Target sequence, N-acetylglucosamine kinase from Sphingobacteriaceae (possibly a single domain of it): MVSNALTTVFRNAFIDVENDAIGSAYATCGNDKGFTCVLGSGSNIAFFDGTSVQYGNQGLGFILGNEGSGAWFGKELVTSFLYGTMPAGLRKAFKEEYKVDKEVIIENVYQRPMPNIYLSSFAPFMEQRRNDPFIEELLSSGLDKFVVTHLLPYADHRKYPCHFVGSIAWHFKDVITAVCKKHHITVGKILARPIGELMEYIQRSGGIQA

Starting antibody Fv: VH: QVQLQESGAEVMKPGASVKISCKATGYTNTDDFNEWVKQRPGHGLEWIGEINIEYGVTYYNEKFKGKATFTADTSSNTAYMQLSSLTSEDSAVYYCARELLETEYWGQGTTLTVSS VL: DIELTQSPATLSVTPGDSVSLSCRASQSIRNSVHWYQQKSHESPRLLIKYANFRESGIPSRFSGSGSGTDFTLSINSVETEDFGMYFCQQYYESSDTFGGGTKLEIK

Predicted structure:
């Protein structure tokens, strides 16, 4: 039926947007110039000039880079846990919630597939303890490191809005806003996933479901 | 045999400072936190903060920032807490505690009396 | 800060009675609760860790239960050495908090 065909077209368009940097740029920037920052299990940034995305020389992967991502915060949590420098209460809670020790962590990071996903799986510990001073400092420093490392090198980083997409961006948007304010950066949209905003963009521009 | 030995009772005047010690014996590992806890009569237990003996990392309860200062001596496995600008509100029993090899140990308590 | 509310404040019982002491957290703290006993003129003694795990050397008449916001310390057949103060502690966040305590006293 015609209704089923339209549903299939929109489903495919959403799949393409979720896997495509330009779709993410449309969901945030619309037709306007701006930066699109992804903060999920990994992290990256692109500039949208209104028609195409432009990448800088960045993205060192989860071992050397991905600053401010779930994997990056996971590394910081795990290292403070293993070195015993995490506050003692948090260290006890971390151990009990995840049932981990050095041997379990080393196995999952070095001997099993997808260590970046494993490391990202510790991010909920921070969201659950959003107001904890240790967690606040970790979040602030990590998101500051993303901005300083990846956004500030763009000469015109204050000329255009900076949009954020991903689970880290969504759950810690108050921290992102504070960090951006510190660096005089105009914050645009902050989205968990681009798919809902892409639907609104299509509807606003007179797409086929209108 | 692990024991935490605190320094003896103190009687102090308002405005003074005092330094309370907590020495671990029967155990040579220094990479654990030493916890400090205050107990006033009728007020229960209050966590003051902690210091990691080996790394010197400190965390303070916000209520005690500026009041308490932690230091440690790794060679003697001793933690110290200095309390400054003493008032009658500082009169309490002060405990140290450590978790060593998954077992929690407590000092005997140091009674501080602040009186004019 | 996470607040722990203990009830009742005082519990008067006869040796041989079974009792339950309540600790309620102001937000979910999962199982990040310890229970302590403090007898007169002694330092606190850890009884139960992680809400329900009995510390080594603690008699089996002590048990802990609960998760989230509501926690219970149970003492089956109270003995004369059990009288004293009982505190819950949370370590869910980096700044520890103790409950106000429950006094267990002889009737």
């Amino acid at each position: 039926m015609v209704s089923n065909a339209l549903t299939t077209v929109f489903r495919n368009a959403f799949i393409d947007v979720e896997n495509d940097a330009i779709g993410s740029a449309y969901a945030t920037c619309g037709n306007d110039k701006g930066f699109t920052c992804v903060l999920g299990s990994g992290s990256n940034i692109a500039f949208f000039d209104g028609t195409s995305v432009q990448y800088g020389n960045q993205g060192l992967g989860f071992i050397l880079g991905n600053e401010g991502s779930g994997a990056w915060f996971g590394k910081e949590l795990v290292t403070s846990f293993l070195y015993g420098t995490m506050p003692a209460g948090l260290r006890k809670a971390f151990k009990e919630e995840y049932k981990v020790d050095k041997e379990v962590i080393i196995e999952n990071v070095y001997q099993r597939p997808m260590p970046n996903i494993y490391l990202s799986s510790f991010a909920p510990f921070m969201e659950q303890r959003r107001n904890d001073p240790f967690i606040e400092e970790l979040l602030s420093s990590g998101l500051d490191k993303f901005v300083v490392t990846h956004l500030l090198p763009y000469a015109d980083h204050r000329k255009y809005p900076c949009h954020f997409v991903g689970s880290i961006a969504w759950h810690f948007k108050d921290v992102i806003t504070a960090v951006c304010k510190k660096h005089h950066i105009t914050v645009g949209k902050i989205l968990a996933r681009p798919i809902g905003e892409l639907m609104e963009y299509i509807q606003r521009s007179g797409g086929i479901q209108a | 045999q692990v024991q935490l030995q605190e320094s003896g009772a103190e009687v102090m005047k308002p405005g003074a400072s005092v330094k309370i010690s907590c020495k671990a014996t029967g155990y040579t590992n220094t990479d654990d936190f030493n916890e400090w806890v205050k107990q006033r009569p009728g007020h229960g237990l209050e966590w003051i903060g902690e210091i990691n003996i080996e790394y010197g990392v400190t965390y303070y309860n916000e209520k005690f920032k500026g009041k308490a200062t932690f230091t440690a001596d790794t060679s003697s496995n001793t933690a110290y807490m200095q309390l400054s600008s003493l008032t009658s509100e500082d009169s309490a029993v002060y405990y140290c505690a450590r978790e060593l090899l998954e077992t929690e140990y407590w000092g005997q308590g140091t009674t501080l009396t602040v009186s004019s | 800060d996470i607040e722990l509310t203990q009830s009742p404040a005082t519990l008067s019982v006869t040796p041989g009675d079974s009792v339950s002491l309540s600790c309620r957290a102001s937000q979910s703290i999962r199982n990040s609760v310890h229970w302590y006993q403090q007898k007169s003129h002694e330092s606190p003694r850890l009884l139960i860790k992680y809400a329900n795990f009995r510390e080594s050397g603690i008699p089996s008449r002590f048990s802990g239960s609960g998760s989230g916001t509501d926690f219970t310390l149970s003492i089956n057949s109270v003995e004369t050495e059990d009288f004293g103060m009982y505190f819950c502690q949370q370590y869910y966040e980096s700044s520890d908090t103790f409950g106000g305590g429950t006094k267990l006293e002889i009737k």

The site covers target residues Tyr83 to Glu97, where a loop runs into a helix, and a neighbouring patch between Gln128 and Phe134. The heavy chain mainly faces the loop, while the light chain takes most of the helix and the patch. Numbering is sequential along each chain and follows no antibody scheme. All structures and binding effects here are computed predictions, not measurements.

## Light Y91S

Light Tyr91, in CDR-L3, lies against Gly89, Lys92 and Ala93 of the target helix. With serine in its place, the mutant is predicted to bind far worse than the starting design. No reliable pose emerges, but serine is probably too short to cover the surface that the ring occupied.

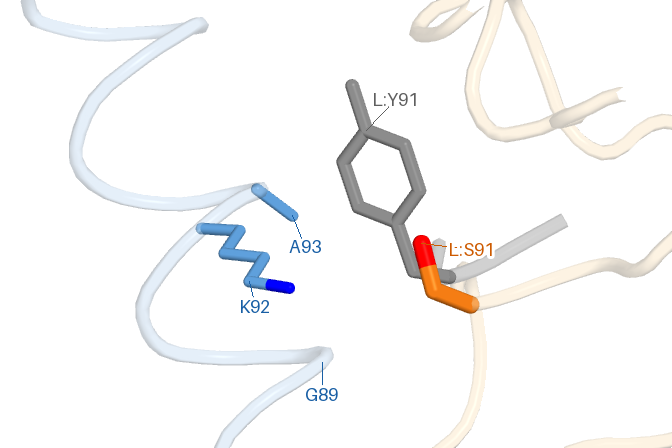
Light Y91S with target Gly89, Lys92 and Ala93, showing the old side chain in gray, the new one in orange and target residues in blue. Each close-up shows one of several predicted models, with close polar atoms joined by dashes; the discussion ignores those that don't recur across predictions.

## Heavy Y59W

This mutation enlarges heavy Tyr59 in CDR-H2, which hydrogen bonds to the backbone of target Thr85 and rests on Pro87 and Phe134. The modelled interaction gets much weaker, and the new contacts are uncertain. Tryptophan is still aromatic, but it lacks the hydroxyl and may be too bulky here.

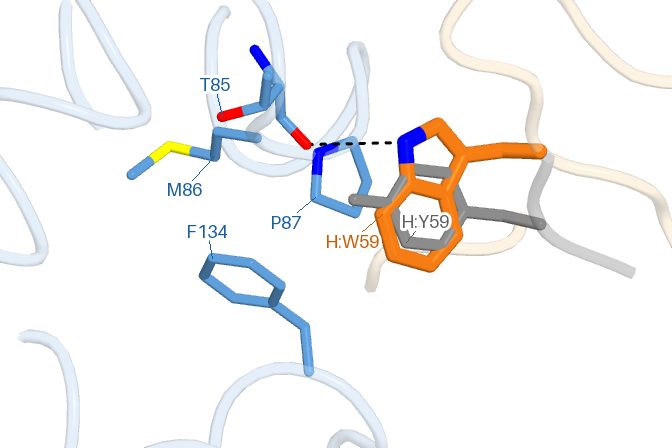
Heavy Y59W beside target Thr85, Met86, Pro87 and Phe134.

## Heavy Y59M

Methionine now replaces the same tyrosine, facing target Thr85, Pro87 and Phe134 with a flexible hydrophobic chain. Predicted binding is far weaker than for the start. The model cannot place this mutant with confidence, which suggests that hydrophobicity alone does not substitute for a flat ring carrying a hydrogen bond donor.

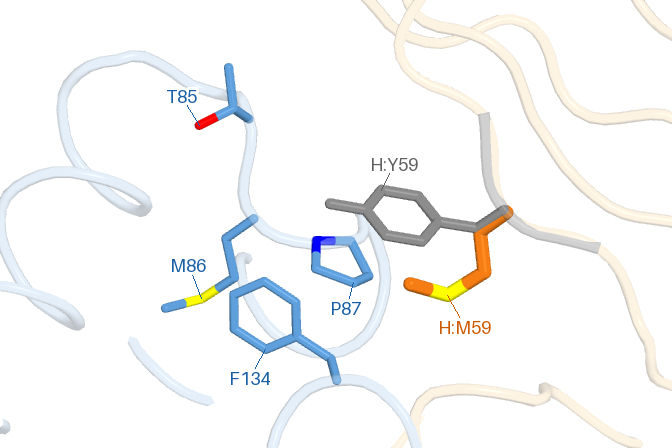
Heavy Y59M laid onto the earlier design's pose, with target Thr85, Met86, Pro87 and Phe134.

## Light Y91E

Glutamate takes the place of the light Tyr91 ring over target Gly89, Lys92 and Ala93. This is predicted to destabilize the complex severely. One might imagine a salt bridge to Lys92, but there is no trustworthy pose to support it. More likely the ring's packing is lost, and burying a charge adds a further cost.

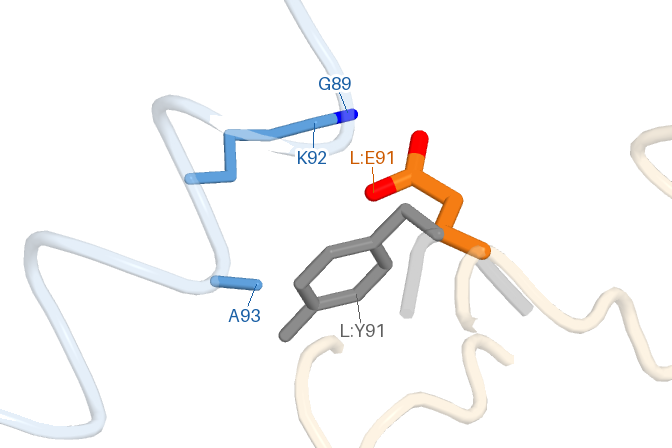
Light Y91E overlaid on the earlier pose, near target Gly89, Lys92 and Ala93.

## Light R30S/S94N

Light Arg30 forms a salt bridge with target Glu97. Light Ser94 tucks against target Pro87 and Leu90 and hydrogen bonds to Asp132 through both backbone and side chain. The double mutant is much less likely to bind, by the model, and its geometry is unresolved. Either losing the charge pair or crowding the serine's niche could be responsible.

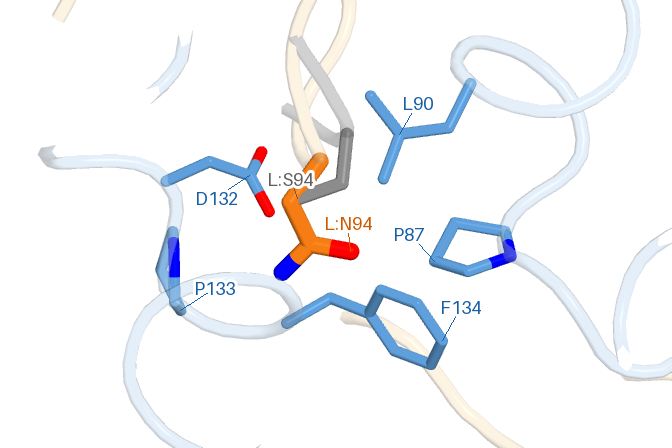
Light S94N placed on the earlier pose, among target Pro87, Leu90, Asp132, Pro133 and Phe134.

## Light Y91E/Y92V

Both light tyrosines change together: Tyr91 on the target helix, and Tyr92, which leans on target Gln128 and Arg129 and makes a backbone hydrogen bond to the latter. The pair is predicted to bind far worse, so the start remains the running best. No dependable pose is found. Because Y91E was already very damaging alone, this says little about valine at light position 92.

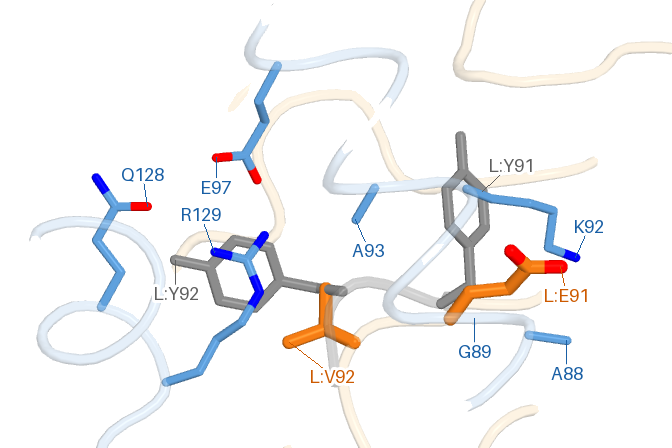
Light Y91E/Y92V on the earlier pose, with target residues including Gly89, Lys92, Ala93, Gln128 and Arg129.

## Light E93S

Light Glu93 only grazes target Gly89, Leu90 and Asp132. When it becomes serine, predicted binding is stronger, and this mutant becomes the running best.

Serine makes the same marginal contacts, and light Asn31 loses its hydrogen bond to target Glu96, so the contacts do not explain the gain. One possibility is that removing a negative charge near target Asp132 relieves repulsion.

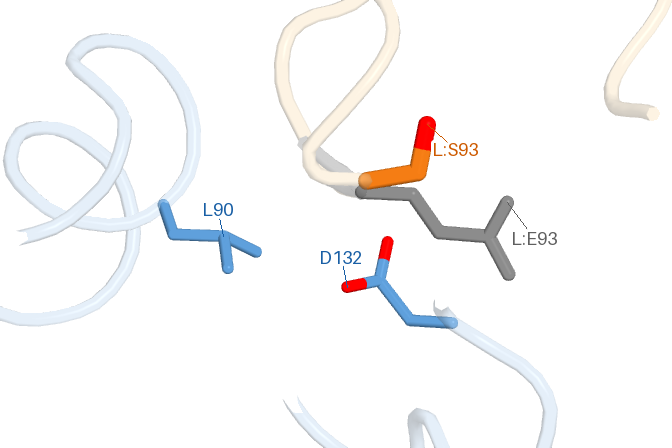
Light E93S next to target Leu90 and Asp132.

## Heavy E50M

With light E93S carried forward, methionine replaces heavy Glu50, which touches target Ala88 and hydrogen bonds to its backbone. The modelled interaction gets far weaker than in the running best, leaving no credible pose. Methionine has a similar length but no carboxylate, so the lost hydrogen bond is a likely cause.

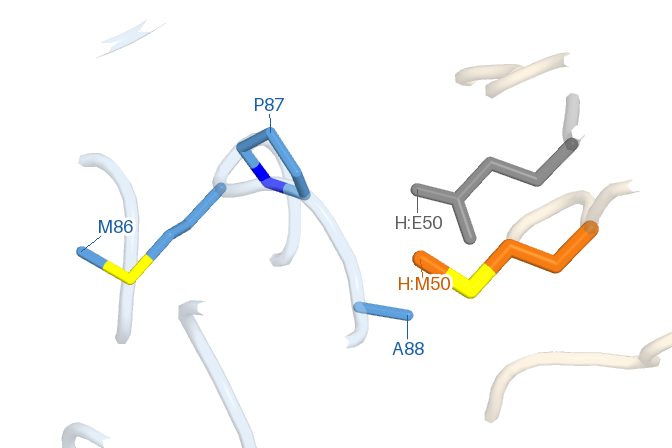
Heavy E50M with target Met86, Pro87 and Ala88.

## Light S94A

This mutation removes just the hydroxyl from light Ser94, the residue that sits on target Pro87 and Leu90 and bonds to Asp132. It is predicted to destabilize the complex greatly. Alanine's contacts cannot be assigned, but it should fit wherever serine does, which points to the hydroxyl's bond with Asp132 as the important loss.

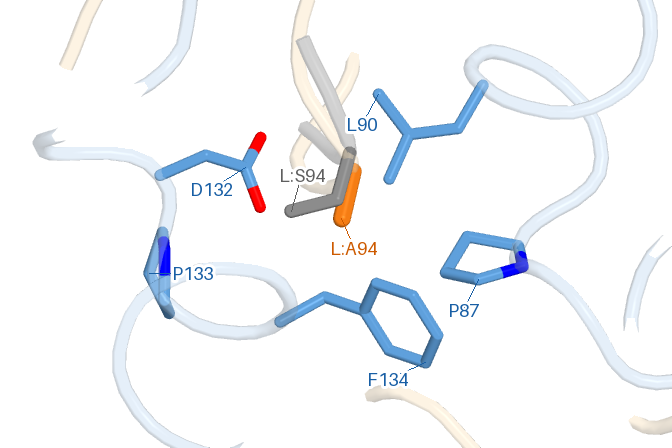
Light S94A surrounded by target Pro87, Leu90, Asp132, Pro133 and Phe134.

## Heavy D31W/light S95D

Both original residues are peripheral: heavy Asp31 brushes target Gly84, and light Ser95 brushes target Asp132. By the model, the mutant is far less likely to bind, and it has no well-defined pose. A new carboxylate near Asp132 could be repelled, or the tryptophan could disturb CDR-H1. The effects cannot be separated here.

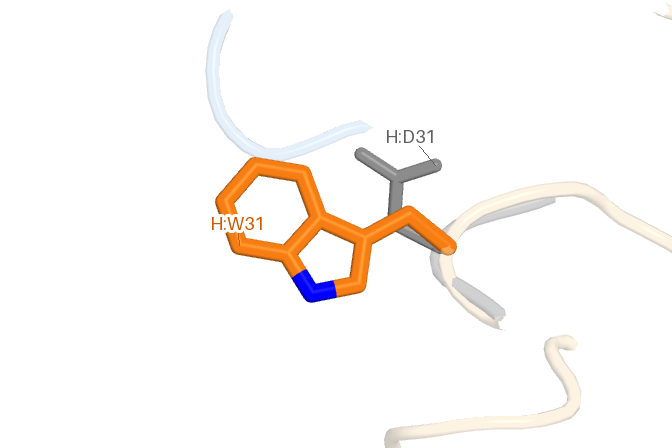
Heavy D31W laid onto the earlier pose, with no target residue close enough to draw.

## Heavy Y59A/light Y50F

Heavy Tyr59 gives up the side chain that meets target Thr85, Pro87 and Phe134, while light Tyr50, which lies against target Glu96, loses its hydroxyl. Predicted binding is much weaker, with no reliable structure to inspect. The other substitutions at heavy position 59 make alanine the main suspect, although light Y50F may contribute.

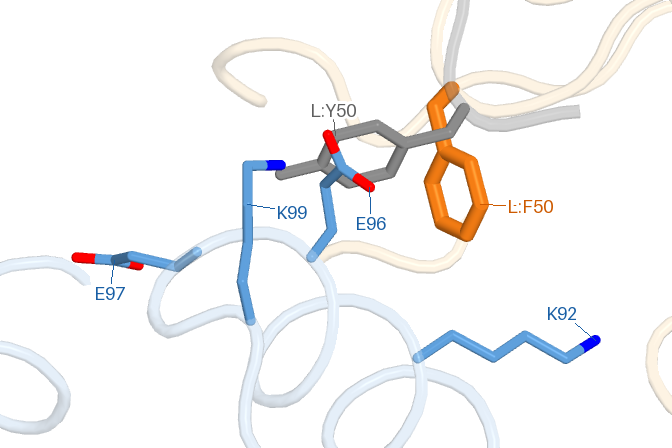
Light Y50F near target Lys92, Glu96, Glu97 and Lys99.

## Heavy Y55F

Heavy Tyr55 rests on target Thr85, and this mutation takes away its hydroxyl. Predicted binding is essentially unchanged, so the mutation is not kept. Phenylalanine makes the same contact with Thr85, suggesting that the hydroxyl adds little.

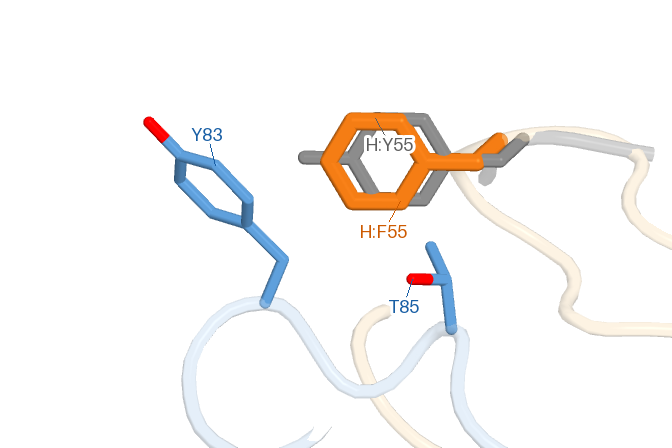
Heavy Y55F alongside target Tyr83 and Thr85.

## Light Y91F

The same substitution is made at light Tyr91, over target Gly89, Lys92 and Ala93. The mutant is predicted to bind better, and Y91F joins E93S in the running best.

Phenylalanine stays against Gly89 and Lys92, though no longer Ala93, and light Asn31 regains its hydrogen bond to target Glu96. Taken with the serine and glutamate results, this suggests that the ring is the useful part. It can lie close to the helix at a glycine and along the lysine's aliphatic stem, where a hydroxyl may be awkward to accommodate.

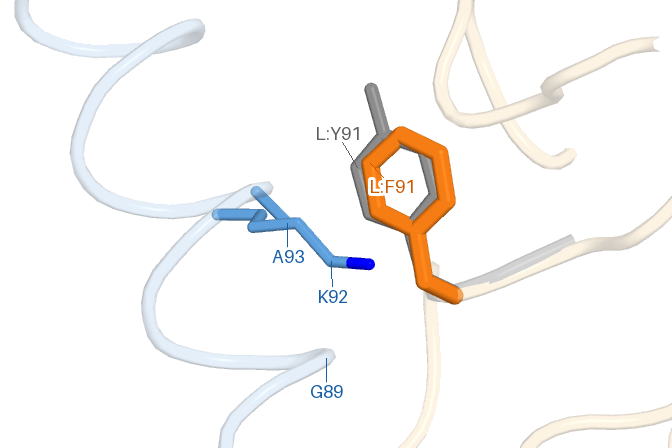
Light Y91F with target Gly89, Lys92 and Ala93.

## Heavy D31N/Y55R

In the running best, heavy Asp31 makes only glancing contact with target Tyr83, Gly84 and Arg91, and heavy Tyr55 sits on target Thr85. Changing them to asparagine and arginine is predicted to stabilize the complex, and both mutations are kept.

Heavy Asn31 now hydrogen bonds to the backbone of target Tyr83, while heavy Arg55 lies against both Tyr83 and Thr85. In exchange, heavy Asp32 loses a salt bridge with target Arg91, and heavy Phe33 comes away from target Pro87. An amide can donate a hydrogen bond where a carboxylate cannot, and arginine has a long reach, so either mutation or both could account for the gain.

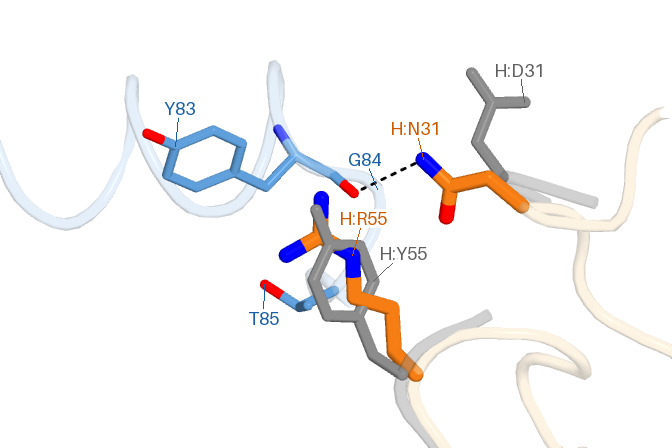
Heavy D31N/Y55R with target Tyr83, Gly84 and Thr85.

## What this target wants

The best design overall carries heavy D31N/Y55R and light E93S/Y91F. It is predicted to bind far better than the start, and its interface is modelled with confidence.

Final sequences: VH: QVQLQESGAEVMKPGASVKISCKATGYTNTNDFNEWVKQRPGHGLEWIGEINIERGVTYYNEKFKGKATFTADTSSNTAYMQLSSLTSEDSAVYYCARELLETEYWGQGTTLTVSS VL: DIELTQSPATLSVTPGDSVSLSCRASQSIRNSVHWYQQKSHESPRLLIKYANFRESGIPSRFSGSGSGTDFTLSINSVETEDFGMYFCQQFYSSSDTFGGGTKLEIK

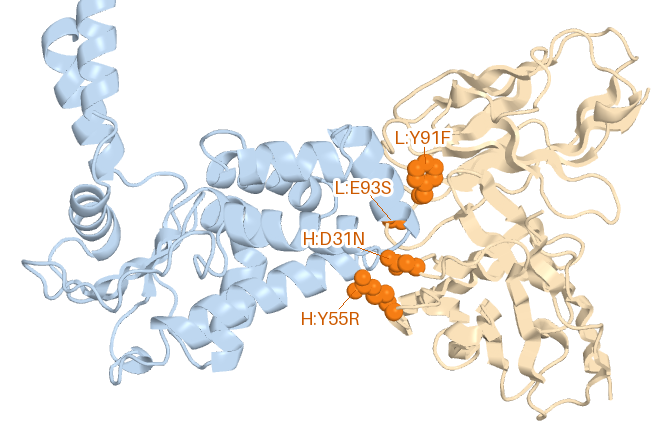
The whole final complex, with the target in pale blue, the binder in pale orange and side chains that differ from the start as orange spheres.

Around the target loop, the predictions favor heavy chain side chains that hydrogen bond to exposed backbone. The clearest cases are heavy Glu50, bonded to target Ala88, and heavy Tyr59, bonded to target Thr85 with its ring on Pro87 and Phe134. Heavy Asn31 and Arg55 are favored as a pair, extending the interface to target Tyr83.

On the light chain, they favor an aromatic ring at position 91, preferably phenylalanine, over target Gly89 and Lys92. Position 94 suits a small residue with a hydroxyl for target Asp132, and serine is preferred to glutamate at position 93. The salt bridges from light Arg30 to target Glu97 and from heavy Glu102 to target Lys95 remain in the final model, though neither is tested alone.

The predictions argue against small or charged residues at light 91, against methionine at heavy 50, and against replacing heavy Tyr59 or light Ser94. More tentatively, they also favor keeping acidic side chains in CDR-L3 away from target Asp132.